Designing a minibinder for a DUF721 domain-containing protein

How does a small helical protein cover a surface rich in leucine, isoleucine and aromatic rings while also accommodating the polar groups among them? That is the problem posed by this largely helical site on a DUF721 domain-containing protein from Candidatus Cloacimonadota. All structures and binding outcomes here are computed predictions, not laboratory measurements.

Target sequence: MESFILAMAFSSFSRLSENLIYRLGGDKYRSFIHIYLSWSKIVGEILASQSHPVKVENGVLFVAVQNNTWMQELILIKDDIIAKYKSIYEEEIADIVFLISSPKRKCKRRK

Starting binder, 85 residues: HENEEERVSRREQREIISEFIEALAELESVEALTPEVKRRLRRIRRRVERLLRRFPDNQEEILEKLLYYAQRVEEAKDILMAALQ

Predicted starting complex, target first:
């Protein structure tokens, strides 16, 4: 009973937040939002924990990746990712560019 | 086709961020949450509140941050479900 109630509460939040995000993006960002929200289903939870879409420009999807090891994994499946977006989600992506995302730097060493 | 691209007003952007915060607060209030998950949700809510206070001009930044924080809520859900085994 409690786990069902908890699952429903998180599902309700997920639906509401998705609606809010689509309202924020409007028609201009609708495709990007759809691509972003589908990322984990396309690449799996492990790769999605180490990467995320950042933008789409001129049909090119830009993806931030934590490090070179994960980037190599994603590069190997790039064409599969593009094909899945087209066949499953009807999103046309011409290419994917992977970028190393800089870790946050909290320490400022000043002399 | 009358309109191809419609822009969301700054006022509506502010309202959306506020509604996102309210939804987080409602989720945070669920009695059965573990203390760890409550702390994670509270941290997320505080970050979105900071986003609203700063209210950056860049719509892409706001959008990316809300997507990012929604994903962090999904991670909190996974932690909760694992703890309730």

The binder meets the target mainly through helices 1 and 3. Each candidate makes substitutions in the working design, the best binder so far, and is compared with it.

1. I16F, E19Y, F20M and L27Y, all in helix 1, give a candidate far inferior by the score. The original residues cover the target helix from A9 to L24, and binder E19 forms a salt bridge with target R23. Tyrosine cannot supply that charge, and the new rings may crowd the interface, but the candidate cannot be placed reliably enough to tell.

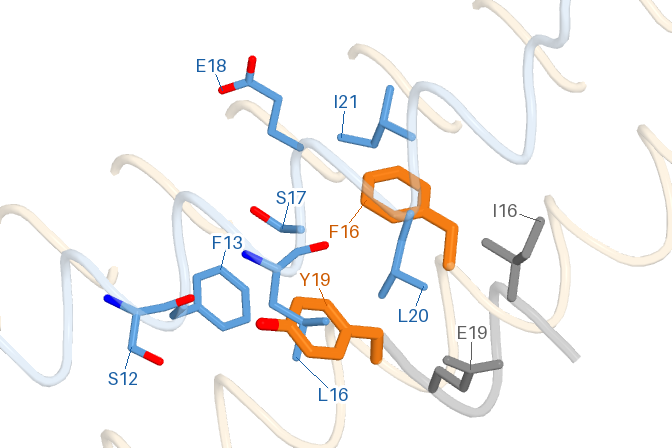
I16F and E19Y overlaid on the earlier pose, with old side chains gray, new ones orange, and target residues including F13, L16 and L20 blue. These views use one predicted model apiece and draw its polar contacts as dashes; the text counts only contacts that most of the models share.

2. The pair E4H and L27P is also far inferior. Loop position 4 makes no lasting contact in either form. Binder L27 rests against target A9, F10 and F13, whereas proline loses these contacts, the binder shifts, and the following loop releases target L6 and F10. Proline's tendency to disrupt helices is a plausible cause.

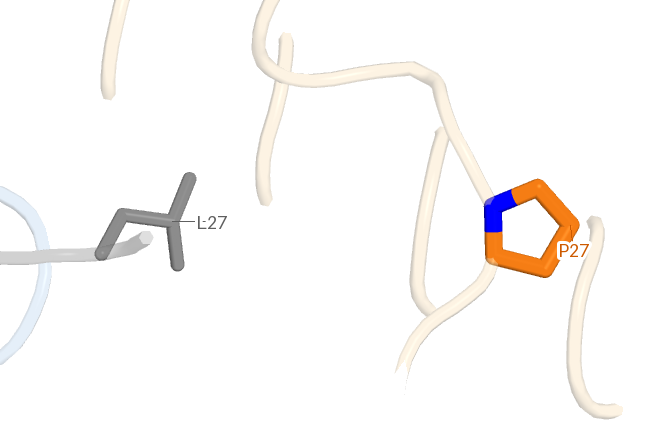
L27P, with the old binder overlaid on the new pose and no target residue near enough to draw.

3. With E60M and V73Q in helix 3, the result is far inferior by the score. M60 gives up a hydrogen bond to target Y29 but reaches F32. Q73 trades packing against target F10 for a hydrogen bond to S14. An amide beside aromatic rings may be the costlier change, though neither is tested alone.

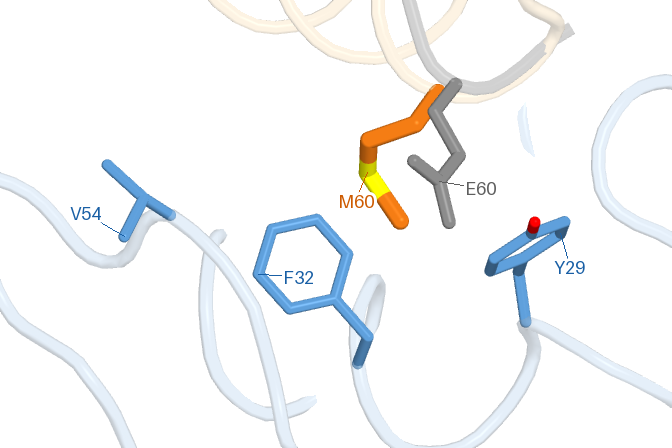
E60M beside target Y29, F32 and V54.

4. Combining I16L, F20Q, L63I and Y68F proves far inferior. L16 retains only target R23, I63 retains only target Y29, and F68 loses a marginal contact. Q20 stays engaged but puts a polar group against hydrophobic side chains. The binder shifts and loses its salt bridge, perhaps because both interface helices now fit less well.

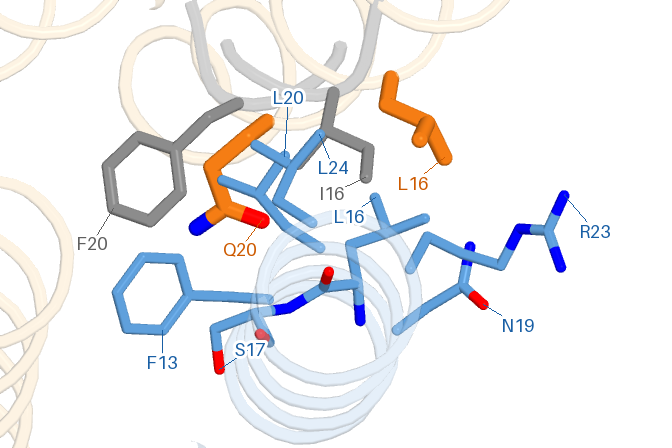
F20Q and I16L among target F13, S17, L20, R23 and L24.

5. The candidate carrying L24M, L27E, A32V and L67K scores as far inferior. M24 and V32 keep their partners in a shifted pose. E27 loses target A9 and F10, while K67, in helix 3, loses target I21, F32 and L37. Charges probably suit these nonpolar patches poorly, since burying them means stripping away water.

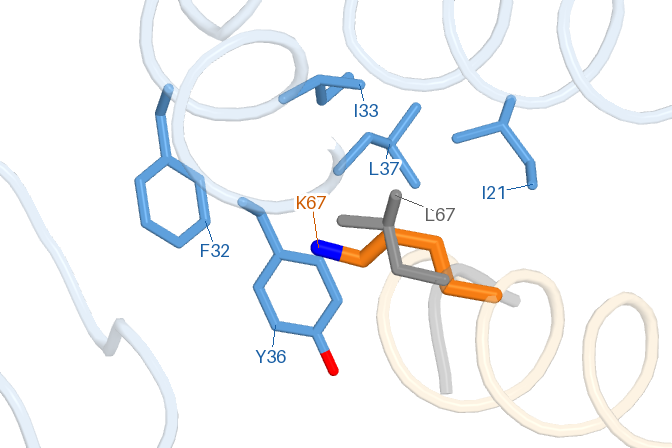
L67K with target I21, F32, I33, Y36 and L37.

6. F55L with L63V leaves the score about level, and neither is kept. Loop position 55 has no stable target partner before or after. In helix 3, valine reaches target L24, Y29, F32 and I33 just as leucine does, suggesting that a smaller hydrophobic residue suffices.

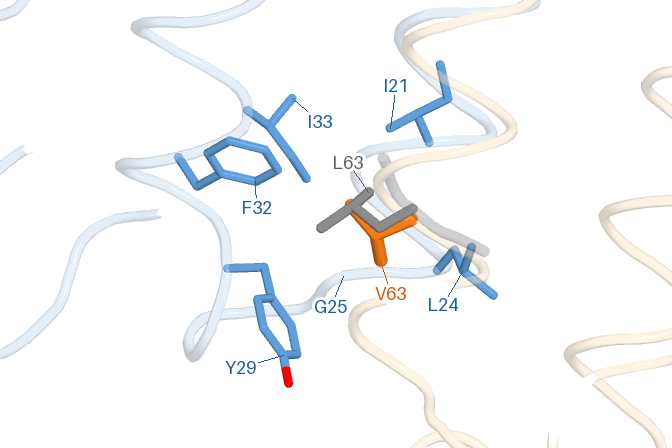
L63V amid target L24, Y29, F32 and I33.

7. Q59R with L63V is superior by the score, and both enter the working design. In helix 3, Q59 hydrogen-bonds to the backbone of target L24; arginine bonds to the backbones of both L24 and G25 and also lies against L24. V63 gives up target Y29, while binder L67 gains target I33. Since L63V brings no gain in candidate 6, arginine's reach and extra hydrogen-bond donors are the likelier explanation.

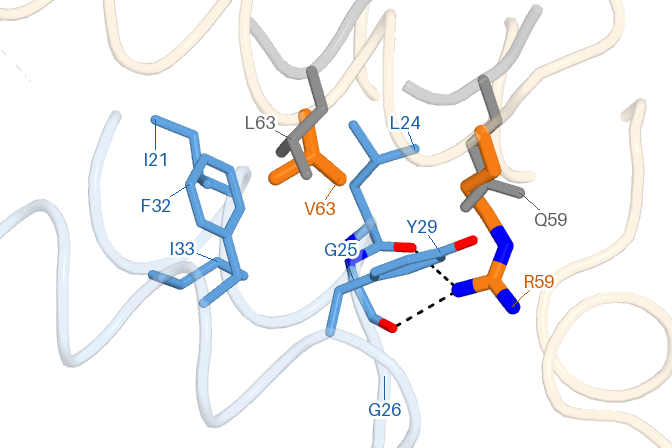
L63V and Q59R near target L24, G25, Y29, F32 and I33.

8. R59V, E60R, V73L and E74K together make an inferior candidate. Valine's side chain cannot hydrogen-bond, so position 59 loses its links to the target backbone, and L73 loses target F10. R60 still meets target Y29, and K74 only grazes target E18. Either loss could contribute to the decline.

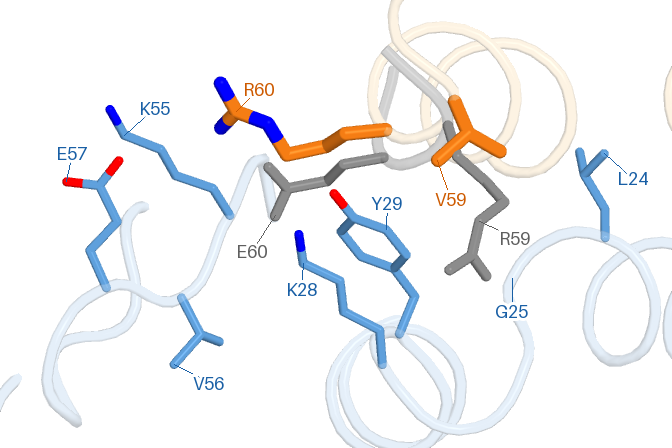
R59V and E60R near target L24, G25, K28 and Y29.

9. E60L and A70H score about the same as the working design and are not adopted. L60 adds target F32 to its contact with Y29. H70, replacing a scarcely engaged alanine in helix 3, meets target S14, E18 and I21 and hydrogen-bonds to S17. The contacts do not explain why no gain follows.

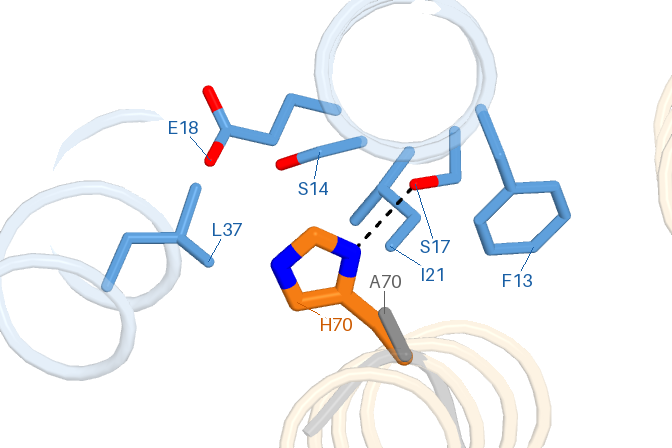
A70H facing target S14, S17, E18 and I21.

10. The score is essentially unchanged by E60P, E61R, Q71G and L80V, so the working design stands. P60 keeps target Y29, V80 keeps target L6 and F10, and positions 61 and 71 have little or no contact to lose. Proline and glycine usually destabilize helices, yet appear tolerated at these places in helix 3.

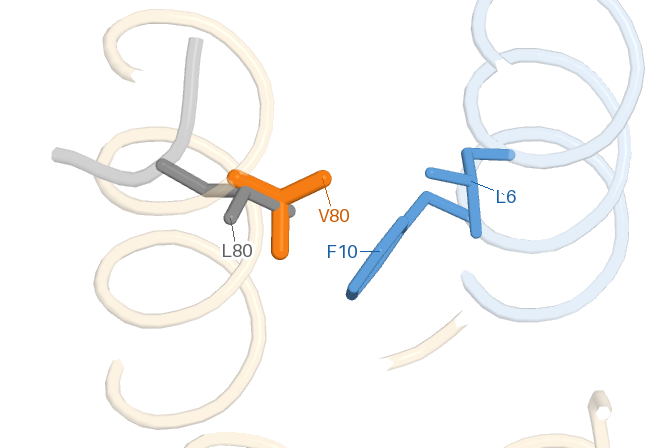
L80V against target L6 and F10.

11. V37I and L67K yield a far inferior score. Position 37, in helix 2, only brushes target F10 either way. Binder L67 sits among target I21, F32, I33, Y36 and L37, but lysine retains only I21, and binder R59 loses its hydrogen bonds to the target backbone. Together with candidate 5, this suggests that position 67 needs a hydrophobic side chain.

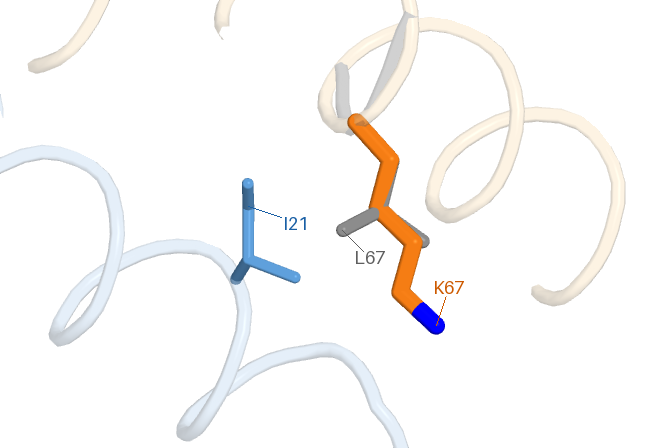
L67K near target I21, with the old binder overlaid on the new pose.

12. N58D with E64Q is comparable by the score and is not carried forward. Loop position 58 stays out of the interface. In helix 3, Q64 keeps target F32 and hydrogen-bonds to the backbone of V54, in a target strand. An amide can donate a bond that glutamate cannot, but no benefit shows here.

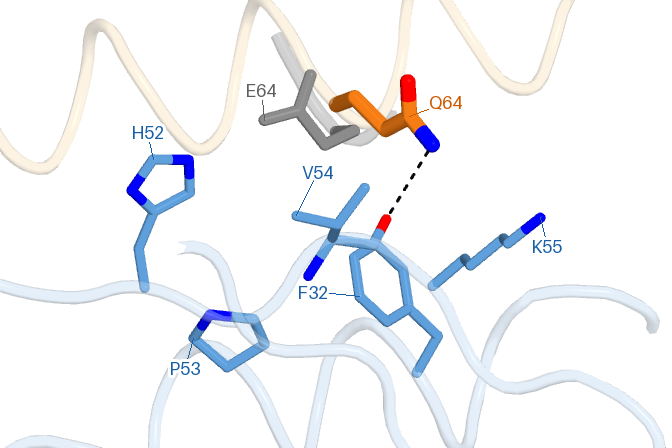
E64Q beside target F32 and V54.

13. V30A, E60L, E64Q and L80A produce a superior candidate, which becomes the working design. L60 spans target Y29 and F32, and Q64 again bonds to the target V54 backbone. A30, in a loop, remains peripheral. A80 releases target L6, while binder L84 gains target S3 and L6, and binder Q71 hydrogen-bonds to target Y36. E60L and E64Q each appear earlier without a gain, so the benefit may come from their combination or from the alanines letting the binder settle differently.

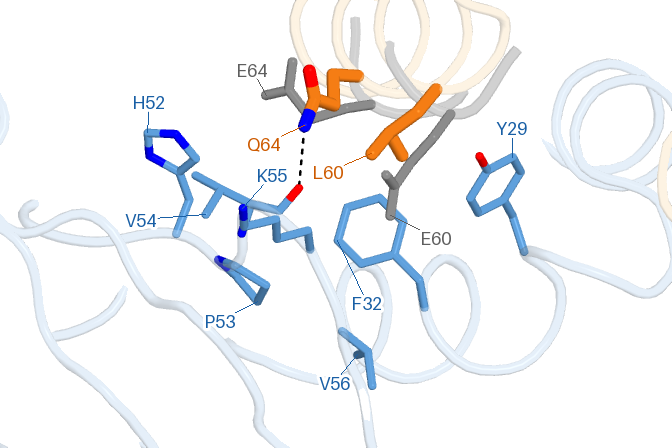
E60L and E64Q alongside target Y29, F32 and V54.

14. By the score, the set I16M, L27I, Q64W and L84N is inferior. M16 preserves its contacts, but I27 loses target A9 and N84 loses target L6. W64 exchanges the bond to target V54 for contact with H52. Gains elsewhere apparently fail to offset these losses and thinner packing at binder F20, L24 and L67.

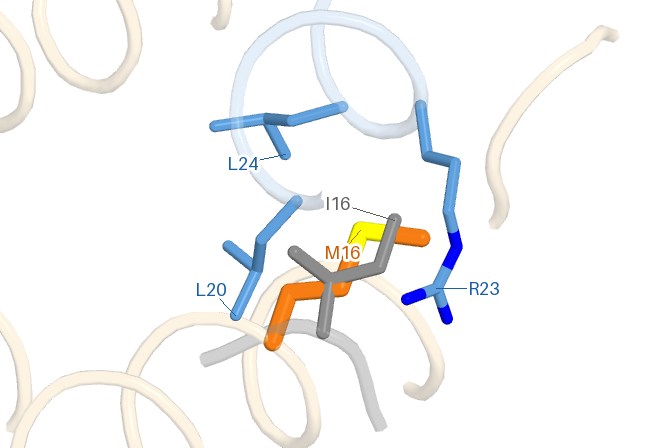
I16M with target L20, R23 and L24.

15. I17L and Q71H roughly tie with the working design, which is retained. Position 17, in helix 1, makes no consistent target contact. H71 loses the hydrogen bond to target Y36, suggesting that this bond contributes little to predicted binding.

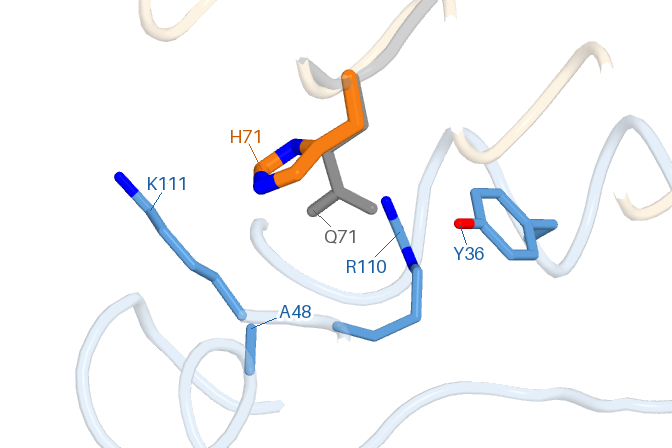
Q71H with target Y36, A48, R110 and K111.

16. F20Y, A32S, L33N and Q71V leave the candidate far inferior by the score. Y20 hydrogen-bonds to target S17 but loses F13, and the more polar binder loop lets go of target E2, L6 and F10. Although V71 touches target Y36, the pose changes and helix 1 sheds further contacts. Adding polarity at hydrophobic contact points is a likely cause.

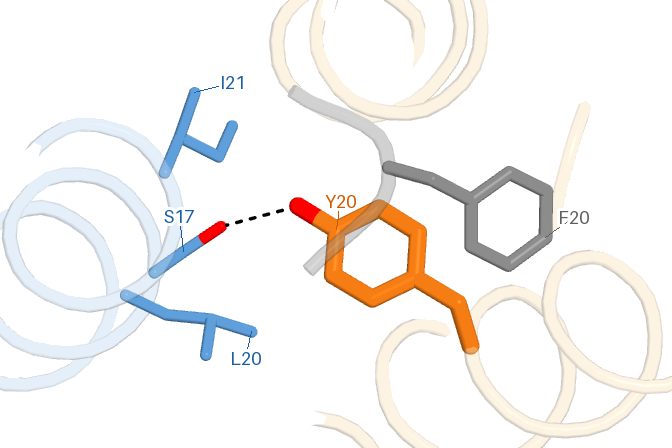
F20Y near target S17, L20 and I21, with the old binder overlaid on the new pose.

17. The combination of Q13V, V63H, A70Q and Q71V is far inferior. V13 keeps target L24, Q70 hydrogen-bonds to target S17, and V71 rests on target Y36. H63 gains target I21 and Y29 but loses F32, while binder R59 loses target Y29 and its bonds to the backbone. The bulkier histidine may displace the arginine, about a helical turn away, though its effect is not isolated.

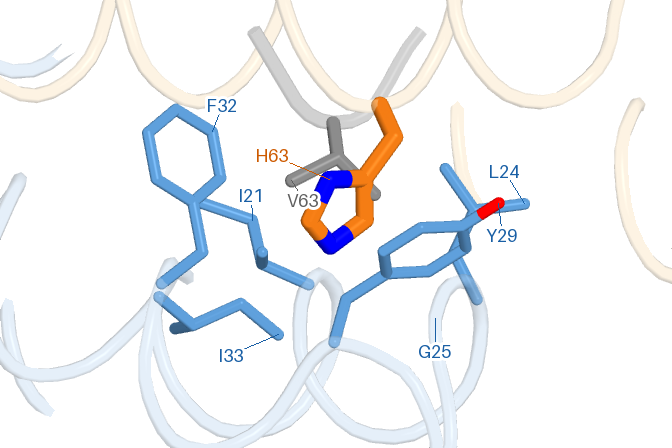
V63H among target I21, L24, Y29, F32 and I33.

The best design overall is candidate 13, superior to the start by the score and with a confidently predicted interface. It carries V30A, Q59R, E60L, L63V, E64Q and L80A.

Final sequence: HENEEERVSRREQREIISEFIEALAELESAEALTPEVKRRLRRIRRRVERLLRRFPDNRLEIVQKLLYYAQRVEEAKDIAMAALQ

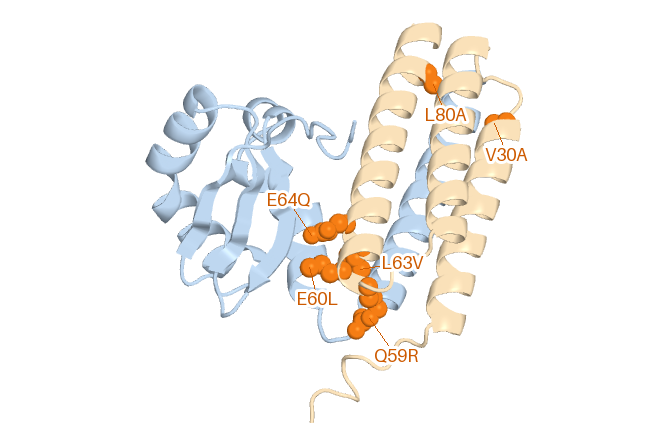
The final complex, with the target pale blue, the binder pale orange, and side chains that differ from the start as orange spheres.

For this target, the predictions favor a hydrophobic binder face edged by hydrogen bonds to the target backbone. Binder I16, F20 and L27 cover the target helix bearing F10, F13 and L20, with binder E19 pairing with target R23. Nonpolar residues at binder positions 33 and 73 flank target F10. In helix 3, leucine at 67 and valine or leucine at 63 suit the patch around target F32 and I33, while arginine at 59 reaches the backbone of target L24 and G25. Leucine at 60, glutamine at 64 and alanines at 30 and 80 are favored as a group.

Because the substitutions come in sets, the cautions are inferences. The predictions disfavor charge at binder positions 27 and 67, proline at 27, added polarity at 20, 33, 63 and 73, and changes that break the hydrogen bonds of R59. Extra contacts alone do not ensure better predicted binding.